User: The target is a DUF2087 domain-containing protein from Verrucomicrobiota, possibly just one domain of it.

Target sequence: MDETRIKRQMTREDQIRKEILFQLYAVRPIALSAGRIGRDAARERYDFTPVEVRREAEFLADEGLIARVDEPGTTGRLYRIHAAGVRHYERAISS

Starting minibinder, 86 residues: ENVDITVRNLNSTRYPLPSDETLLRMVRIGVENVLAEYEEEEDDSSVVSRILRLTVDGVEYVVAAYAFRDEDGRLEVVVNILRLRR

Structure prediction before any mutation:
Amino acid sequence: MDETRIKRQMTREDQIRKEILFQLYAVRPIALSAGRIGRDAARERYDFTPVEVRREAEFLADEGLIARVDEPGTTGRLYRIHAAGVRHYERAISS
Amino acid sequence: ENVDITVRNLNSTRYPLPSDETLLRMVRIGVENVLAEYEEEEDDSSVVSRILRLTVDGVEYVVAAYAFRDEDGRLEVVVNILRLRR
Repeated sequence: MDETRIKRQMTREDQIRKEILFQLYAVRPIALSAGRIGRDAARERYDFTPVEVRREAEFLADEGLIARVDEPGTTGRLYRIHAAGVRHYERAISS
Repeated sequence: ENVDITVRNLNSTRYPLPSDETLLRMVRIGVENVLAEYEEEEDDSSVVSRILRLTVDGVEYVVAAYAFRDEDGRLEVVVNILRLRR
């Protein structure tokens, strides 16, 4: 049995967190809403709901990997990748 | 309408950029897609983004474009290029 194959299975939460970090990394330094993250993920056939995306984005923000961005006049919270999130993501893709 | 375009390489320390011709093609695709998304957006204040995964000459790239209006009302597009590592 291949131990690598076992370690590559990710929870749904892990998949959502990876997608959030990817998108925020790719558009840095711009902030995105959970809704926009979900819409773009759907183009890649992921079915993450806005509620799930917001939940996992809040987890990443509590970890310090992304920053909450609140703008007056917007209906939702935005997120932007934090410097720590950039370093975290770059370590993940270089391994 | 005139659009100001800025291109950035997000992982230049690890991977070279593609040829100028390939880069222009990828940028054009990113600009066209994000502007199409911009035209469909009903909110008047948000930044619009579009993230594309493209394979060019056997190499997998990410083209992440975002569009917004600056304070002078000019439409700005930024295209970030990232090569995916295998």

What is the site like?

Advisor: It is mostly helical. Target Phe22, Tyr25, Ala26, Val27 and Ile30 offer a largely nonpolar surface, while target Arg36, Asp40, Arg43 and Glu44 supply charges. The site also includes target Tyr89, Glu90 and Ile93. All structures and binding effects here are computed from modelled interfaces, not measured.

User: What do the binder substitutions R8K, R50A, I51L and L82F do?

Advisor: They are predicted to impair binding. Binder Phe82 reaches more of the nonpolar surface, but Leu51 loses isoleucine's packing against target Val27 and Asp40, along with the backbone hydrogen bond to the latter. Binder Lys8 also drops arginine's bond to the target Arg28 backbone. These losses may outweigh the gain.

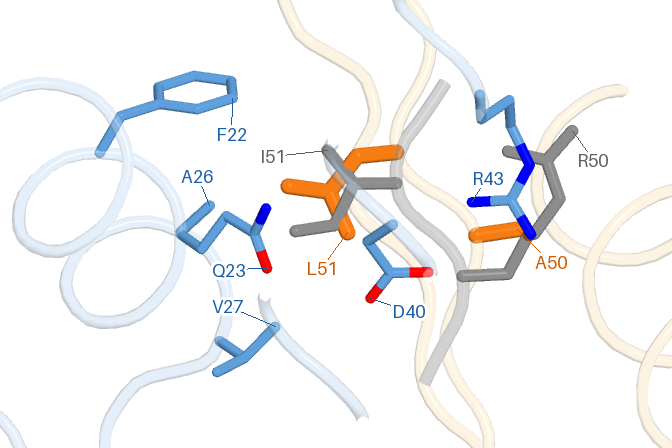
I51L and R50A near target Phe22, Asp40 and Arg43, with old side chains gray, new ones orange and target residues blue. Only one of the repeated predictions is pictured each time, with dashes for its possible hydrogen bonds; only those that persist from model to model count as bonds in the text.

User: What about L10Y, V48Q, R53Y and Y66Q?

Advisor: This variant is predicted to be very damaging relative to the start, and it cannot be placed reliably. Binder Arg53 pairs with target Glu44 and binder Tyr66 covers target Val27 and Ile30, so removing that charge and that ring plausibly contributes.

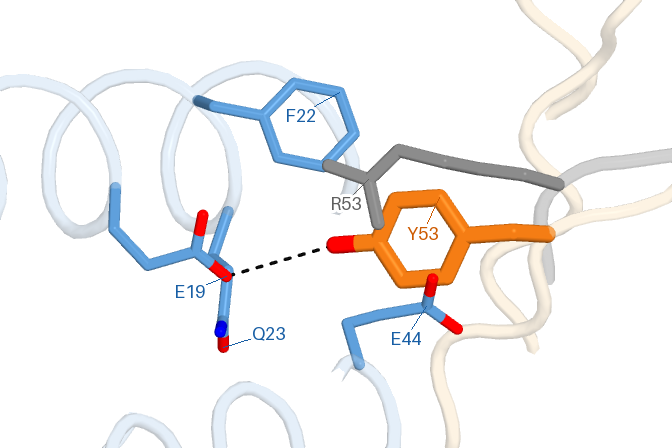
R53Y with target Glu19, Phe22 and Glu44.

User: And E41I, R50Q, R53K and R85K?

Advisor: These are expected to reduce affinity sharply, so the start remains the current lead. No dependable binding mode emerges. Isoleucine cannot keep binder Glu41's salt bridge to target Arg36, and lysine may not reproduce binder Arg53's geometry, but neither effect is isolated.

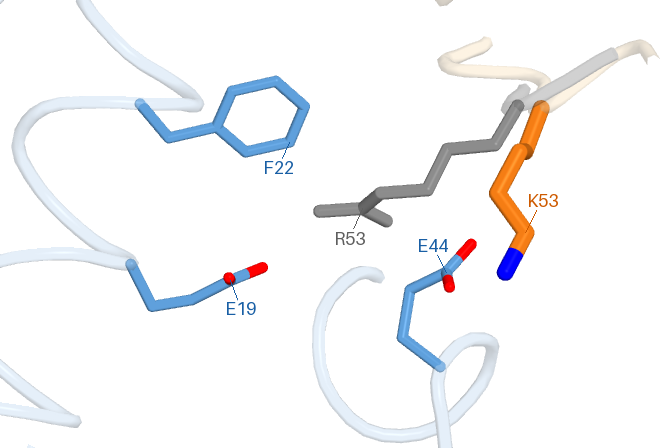
R53K beside target Glu19, Phe22 and Glu44.

User: How do N2P, D4T, R14L and L82H fare?

Advisor: The modelled interface improves, making this the current lead. Where binder Leu82 rests on target Tyr25 alone, histidine also meets target Ala26 and Tyr89 and hydrogen-bonds to the latter. A compact ring with polar nitrogens can both pack and bond, which may explain the gain despite binder Arg53 losing its salt bridge. The other substituted positions make no lasting target contact, though they could act indirectly.

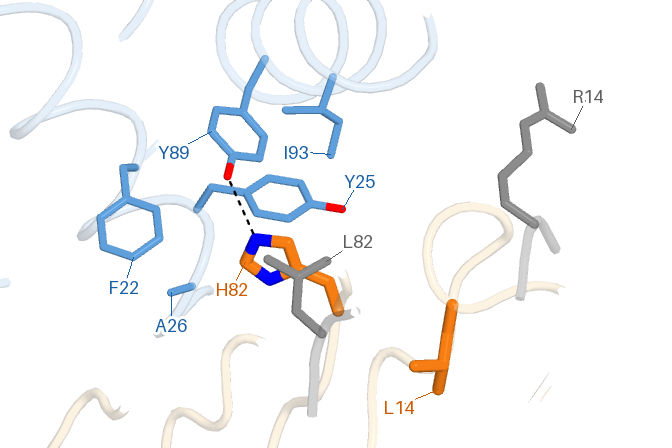
L82H and R14L with target Tyr25, Ala26 and Tyr89.

User: What happens on adding A36E, L52V, R83Q and R85P?

Advisor: The set is predicted to be advantageous and is carried forward. The contacts do not clearly explain why. Binder Pro85 keeps arginine's packing on target Ile93 but gives up target Ser94 and Ser95, and the other new residues have little or no contact. Elsewhere, binder Leu10 gains packing against target Tyr25 and Ala26. Proline might help by stiffening its loop.

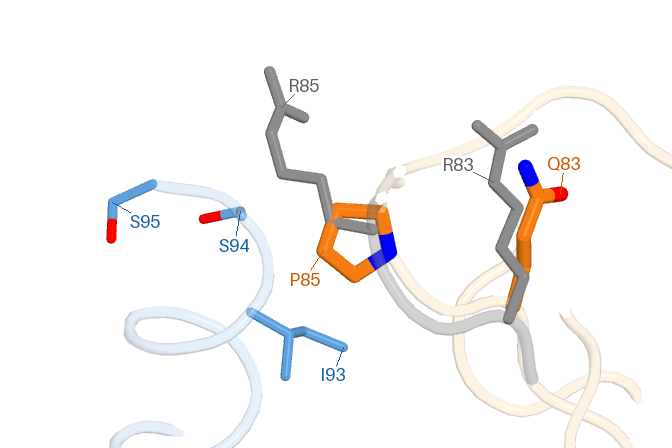
R85P and R83Q near target Ile93, Ser94 and Ser95.

User: What about T4D, L14I, Y15F and H82L?

Advisor: The modelled interface deteriorates greatly. Binder Leu82 still lies against target Tyr25 and Ala26 but loses histidine's packing and hydrogen bond with target Tyr89. Binder Phe15, lacking a hydroxyl, no longer bonds to the target Ile93 backbone, and binder Ile14 loses leucine's contact with target Glu90. Together this suggests that holding the target's C-terminal region matters.

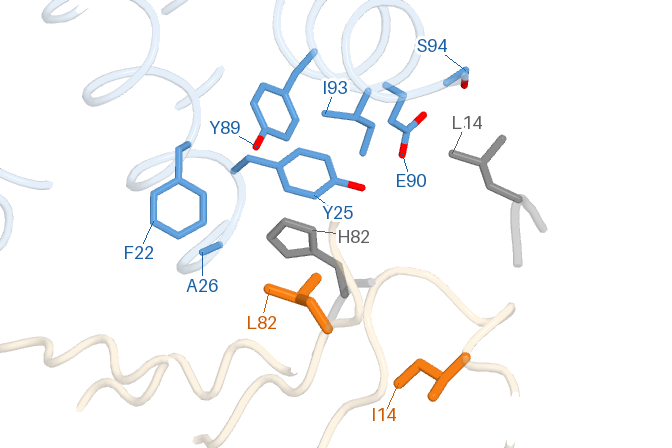
H82L and L14I with target Tyr25, Tyr89 and Glu90.

User: And L14Y, E37A, R50E and H82M?

Advisor: They are predicted to impair binding severely, leaving the binder's position uncertain. Alanine cannot form binder Glu37's salt bridges to target Arg36 and Arg43, and methionine is a poor replacement for histidine's bond to target Tyr89. Any attraction between binder Glu50 and target Arg43 apparently fails to compensate.

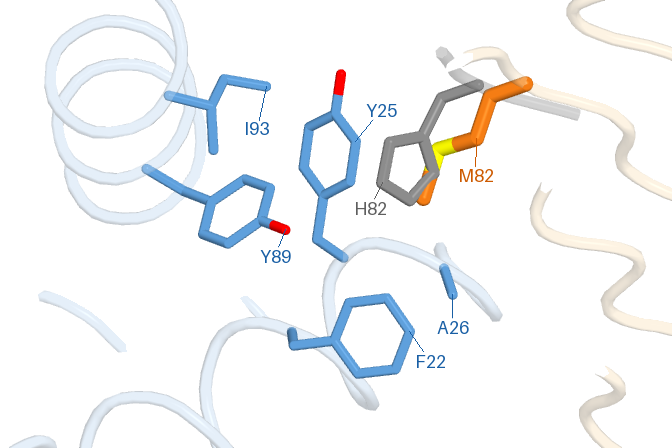
H82M among target Phe22, Tyr25 and Tyr89.

User: What do Y15F, I51P, Y66F and H82I give?

Advisor: Affinity is expected to fall steeply, and no trustworthy complex results. In the current lead, binder Ile51 sits in a strand against target Phe22, Gln23, Val27 and Asp40. Proline has no backbone NH and may distort that strand, while binder positions 15 and 82 also lose their hydrogen-bonding groups.

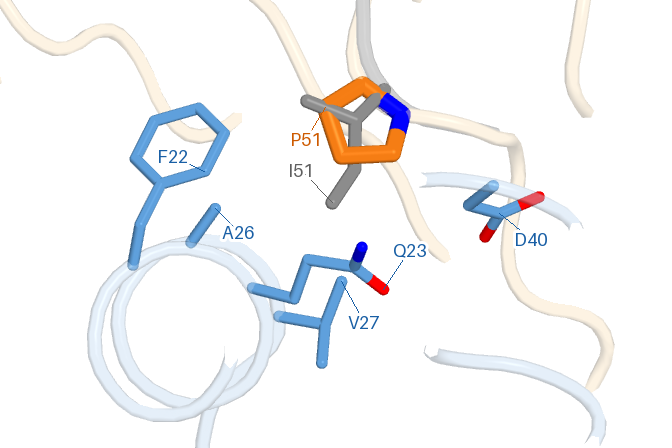
I51P with target Phe22, Gln23, Val27 and Asp40.

User: How about L10A, Y15E, S49K and A64P?

Advisor: This combination is predicted to be highly damaging. Its placement is unresolved, so the old contacts are the only guide. Binder Leu10 and Ala64 both touch target Ala26; shortening one and putting proline into the other's strand could undo that fit. Binder Lys49 would also bring positive charge near target Arg36.

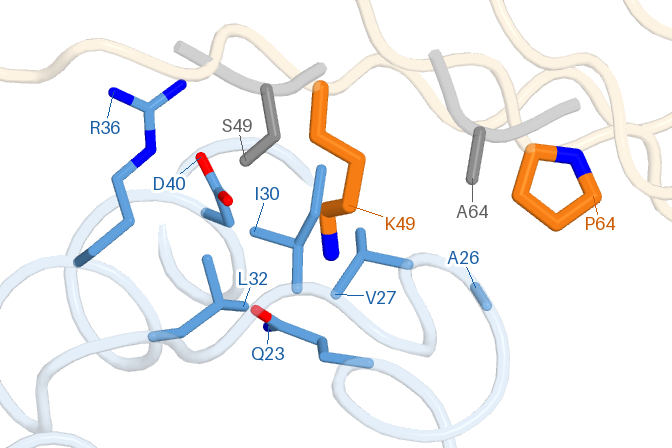
S49K and A64P near target Ala26, Val27 and Arg36.

User: What follows from L10H, Y15N, E37L and L84Y?

Advisor: The modelled interface deteriorates markedly. Binder Tyr84 gains packing on target Phe22, Tyr89 and Ile93, but binder His82 loses its hold on that tyrosine, perhaps through competition for space. Binder position 10 also releases target Tyr25, position 15 loses its hydrogen bond, and position 37 loses its salt bridges.

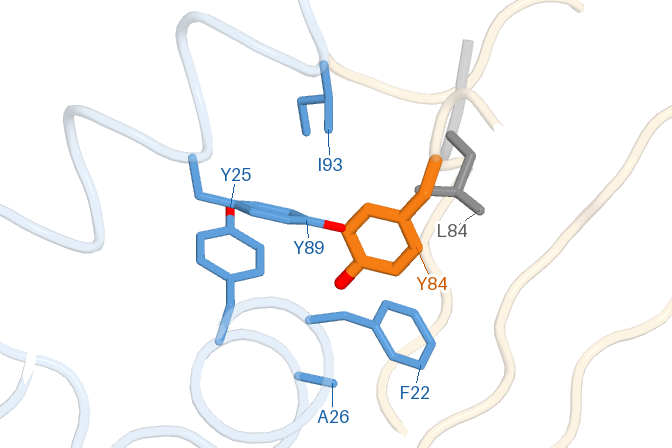
L84Y with target Phe22, Tyr89 and Ile93.

User: And V62G with A64G?

Advisor: The pair is predicted to improve binding and becomes the current lead. Binder Val62 and Ala64 rest on target Phe22 and Ala26 respectively, which the glycines only graze. However, binder Ile51 gains packing on target Ala26 and a backbone hydrogen bond to target Asp40, and binder Tyr66 reaches target Val27. Less bulk may let the sheet settle closer, although binder Arg8 loses its bond to target Arg28.

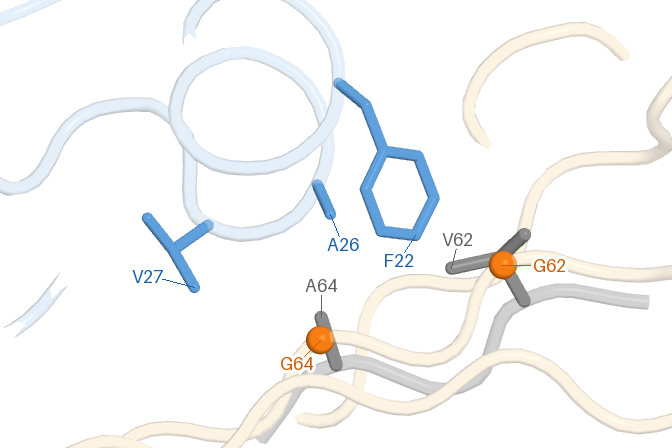
A64G and V62G beside target Phe22, Ala26 and Val27.

User: What about L10F with G64K?

Advisor: These are expected to reduce affinity greatly, and the modelled arrangement is unreliable. Lysine would put a long, charged chain beside nonpolar target Ala26 and Val27, while phenylalanine might crowd target Tyr25. Either could be responsible.

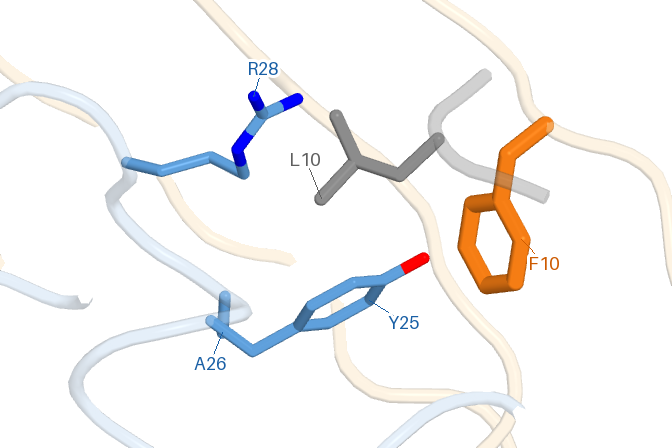
L10F, overlaid on the earlier design's pose, with target Tyr25, Ala26 and Arg28.

User: How do L10N, R50L, R53A and L84A compare?

Advisor: They are predicted to be strongly damaging. Binder Asn10 adds hydrogen bonds to target Tyr25 and Arg28, and binder Leu50 removes a like charge beside target Arg43. Yet position 10 stops packing on target Ala26, and binder Ala53 loses the salt bridge to target Glu19 and the backbone bond to target Glu44 that arginine makes in the current lead. The new polar contacts seem insufficient to cover those losses.

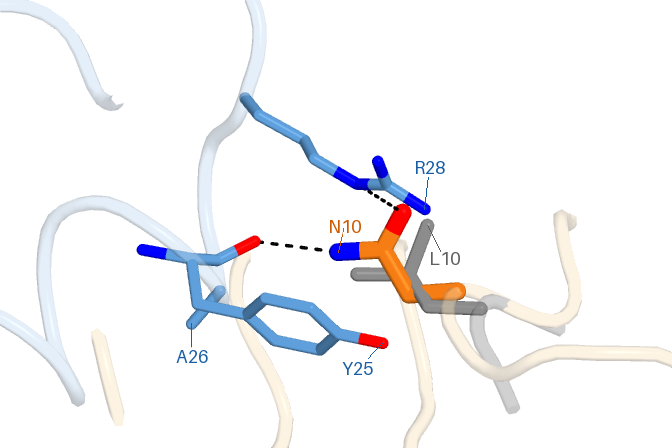
L10N with target Tyr25, Ala26 and Arg28.

User: And L10R, V47L, S49G and I51V?

Advisor: This variant is predicted to impair binding. Binder Val51 and Leu47 preserve their predecessors' contacts, and Gly49 remains peripheral. Binder Arg10 gives up packing on target Ala26 and, despite a new hydrogen bond, sets its charge beside target Arg28. That repulsion may contribute, as may binder Tyr66 shifting from target Val27 to Pro29.

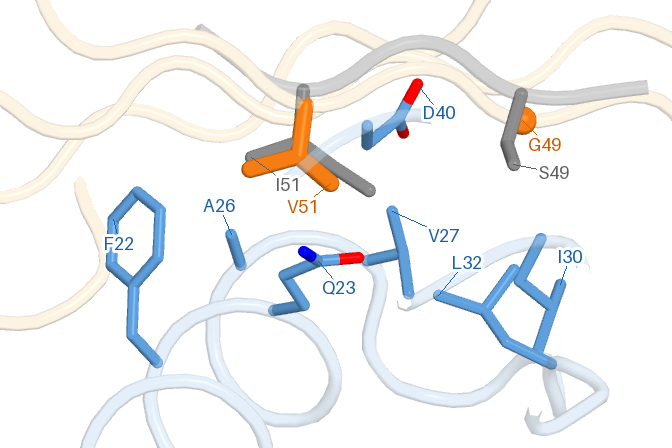
I51V and S49G near target Phe22, Val27, Ile30 and Asp40.

User: What do V3I, G64A, H82L and P85R do?

Advisor: The modelled interface deteriorates. Binder Ala64 regains packing on target Ala26, while binder Ile51 loses it. Binder Leu82 lets go of target Phe22 and Tyr89, and binder positions 15 and 85 both release target Ile93. A looser hold on the C-terminal region is again a plausible cause.

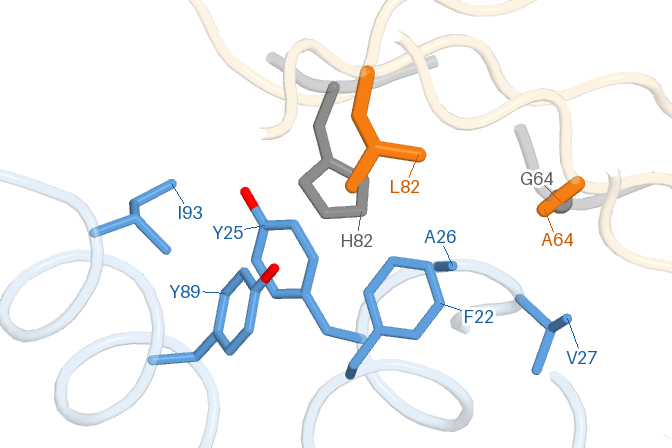
H82L and G64A with target Phe22, Ala26 and Tyr89.

User: What about T13H, T22S, E39A and I51V?

Advisor: They are expected to enhance affinity, giving a new current lead. Binder His13 hydrogen-bonds to target Glu90, where threonine has no persistent contact. Binder Val51 keeps the backbone bond and most of isoleucine's packing, while binder Ser22 and Ala39 do not engage the target. Binder Glu37 gains a salt bridge to target Arg39, though it also nears target Asp40. The new polar pairings may account for the benefit.

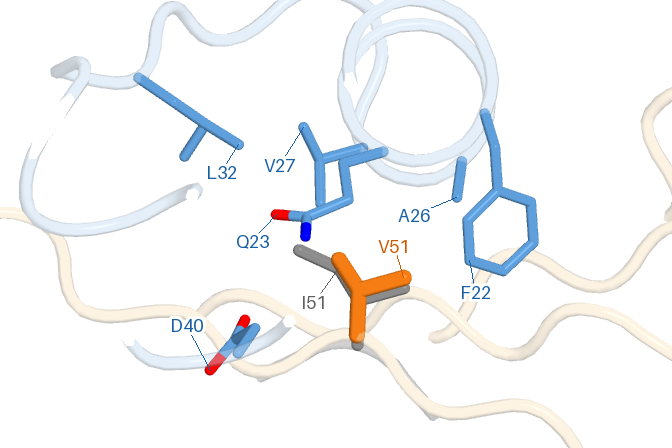
I51V among target Phe22, Gln23, Ala26 and Asp40.

User: And N11M, V51K, R53Y and H82Y?

Advisor: They are predicted to impair binding heavily, with no credible docking arrangement. Binder Lys51 would bring charge against target Phe22 and Ala26, binder Tyr53 cannot form a salt bridge with target Glu19, and tyrosine may be too large for binder His82's niche.

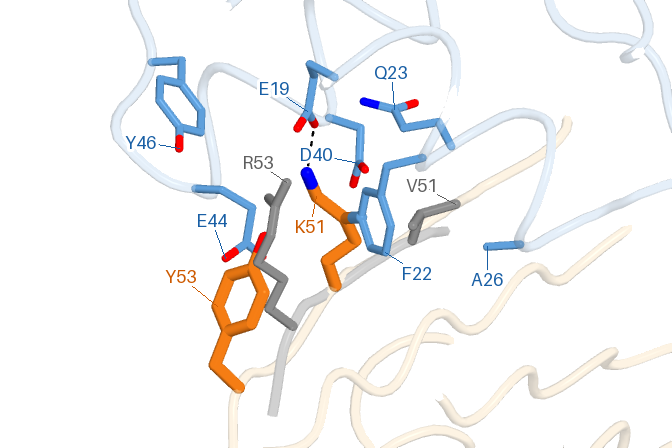
V51K and R53Y near target Glu19, Phe22, Asp40 and Glu44.

User: Which design is best overall?

Advisor: It is the lead that gains T13H, T22S, E39A and I51V, and it is predicted to bind far better than the start, with a confidently modelled interface. It also carries N2P, D4T, R14L, A36E, L52V, V62G, A64G, L82H, R83Q and R85P.

Final sequence: EPVTITVRNLNSHLYPLPSDESLLRMVRIGVENVLEEYAEEEDDSSVVSRVVRLTVDGVEYGVGAYAFRDEDGRLEVVVNIHQLPR

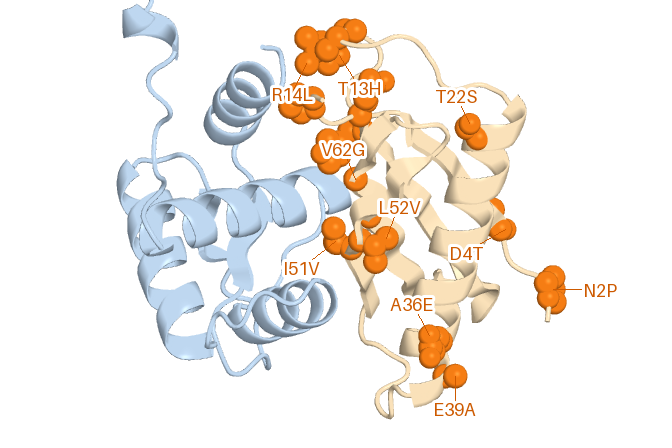
The whole final complex, with the target pale blue, the binder pale orange and side chains that differ from the start as orange spheres.

User: What does this target want from a binder?

Advisor: The predictions favor a close nonpolar fit with polar contacts around it. On the binder, that means leucine at 10 against target Tyr25 and Ala26, valine or isoleucine at 51 against target Phe22 with a backbone bond to target Asp40, and tyrosine at 66 over target Val27 and Ile30. Glycines at binder 62 and 64 appear to make room.

Around that center, they favor binder His82 bonding to target Tyr89, and binder His13, Leu14, Tyr15 and Pro85 holding the region of target Glu90 and Ile93. Binder Arg53 complements target Glu19, and binder Glu37 complements target Arg39 and Arg43.

They disfavor proline in the contacting strands, positive charge at binder 10, 51 or 64, and replacing binder Leu10, Glu37, Arg53 or His82. Because every variant combines substitutions, each single-position preference remains an inference.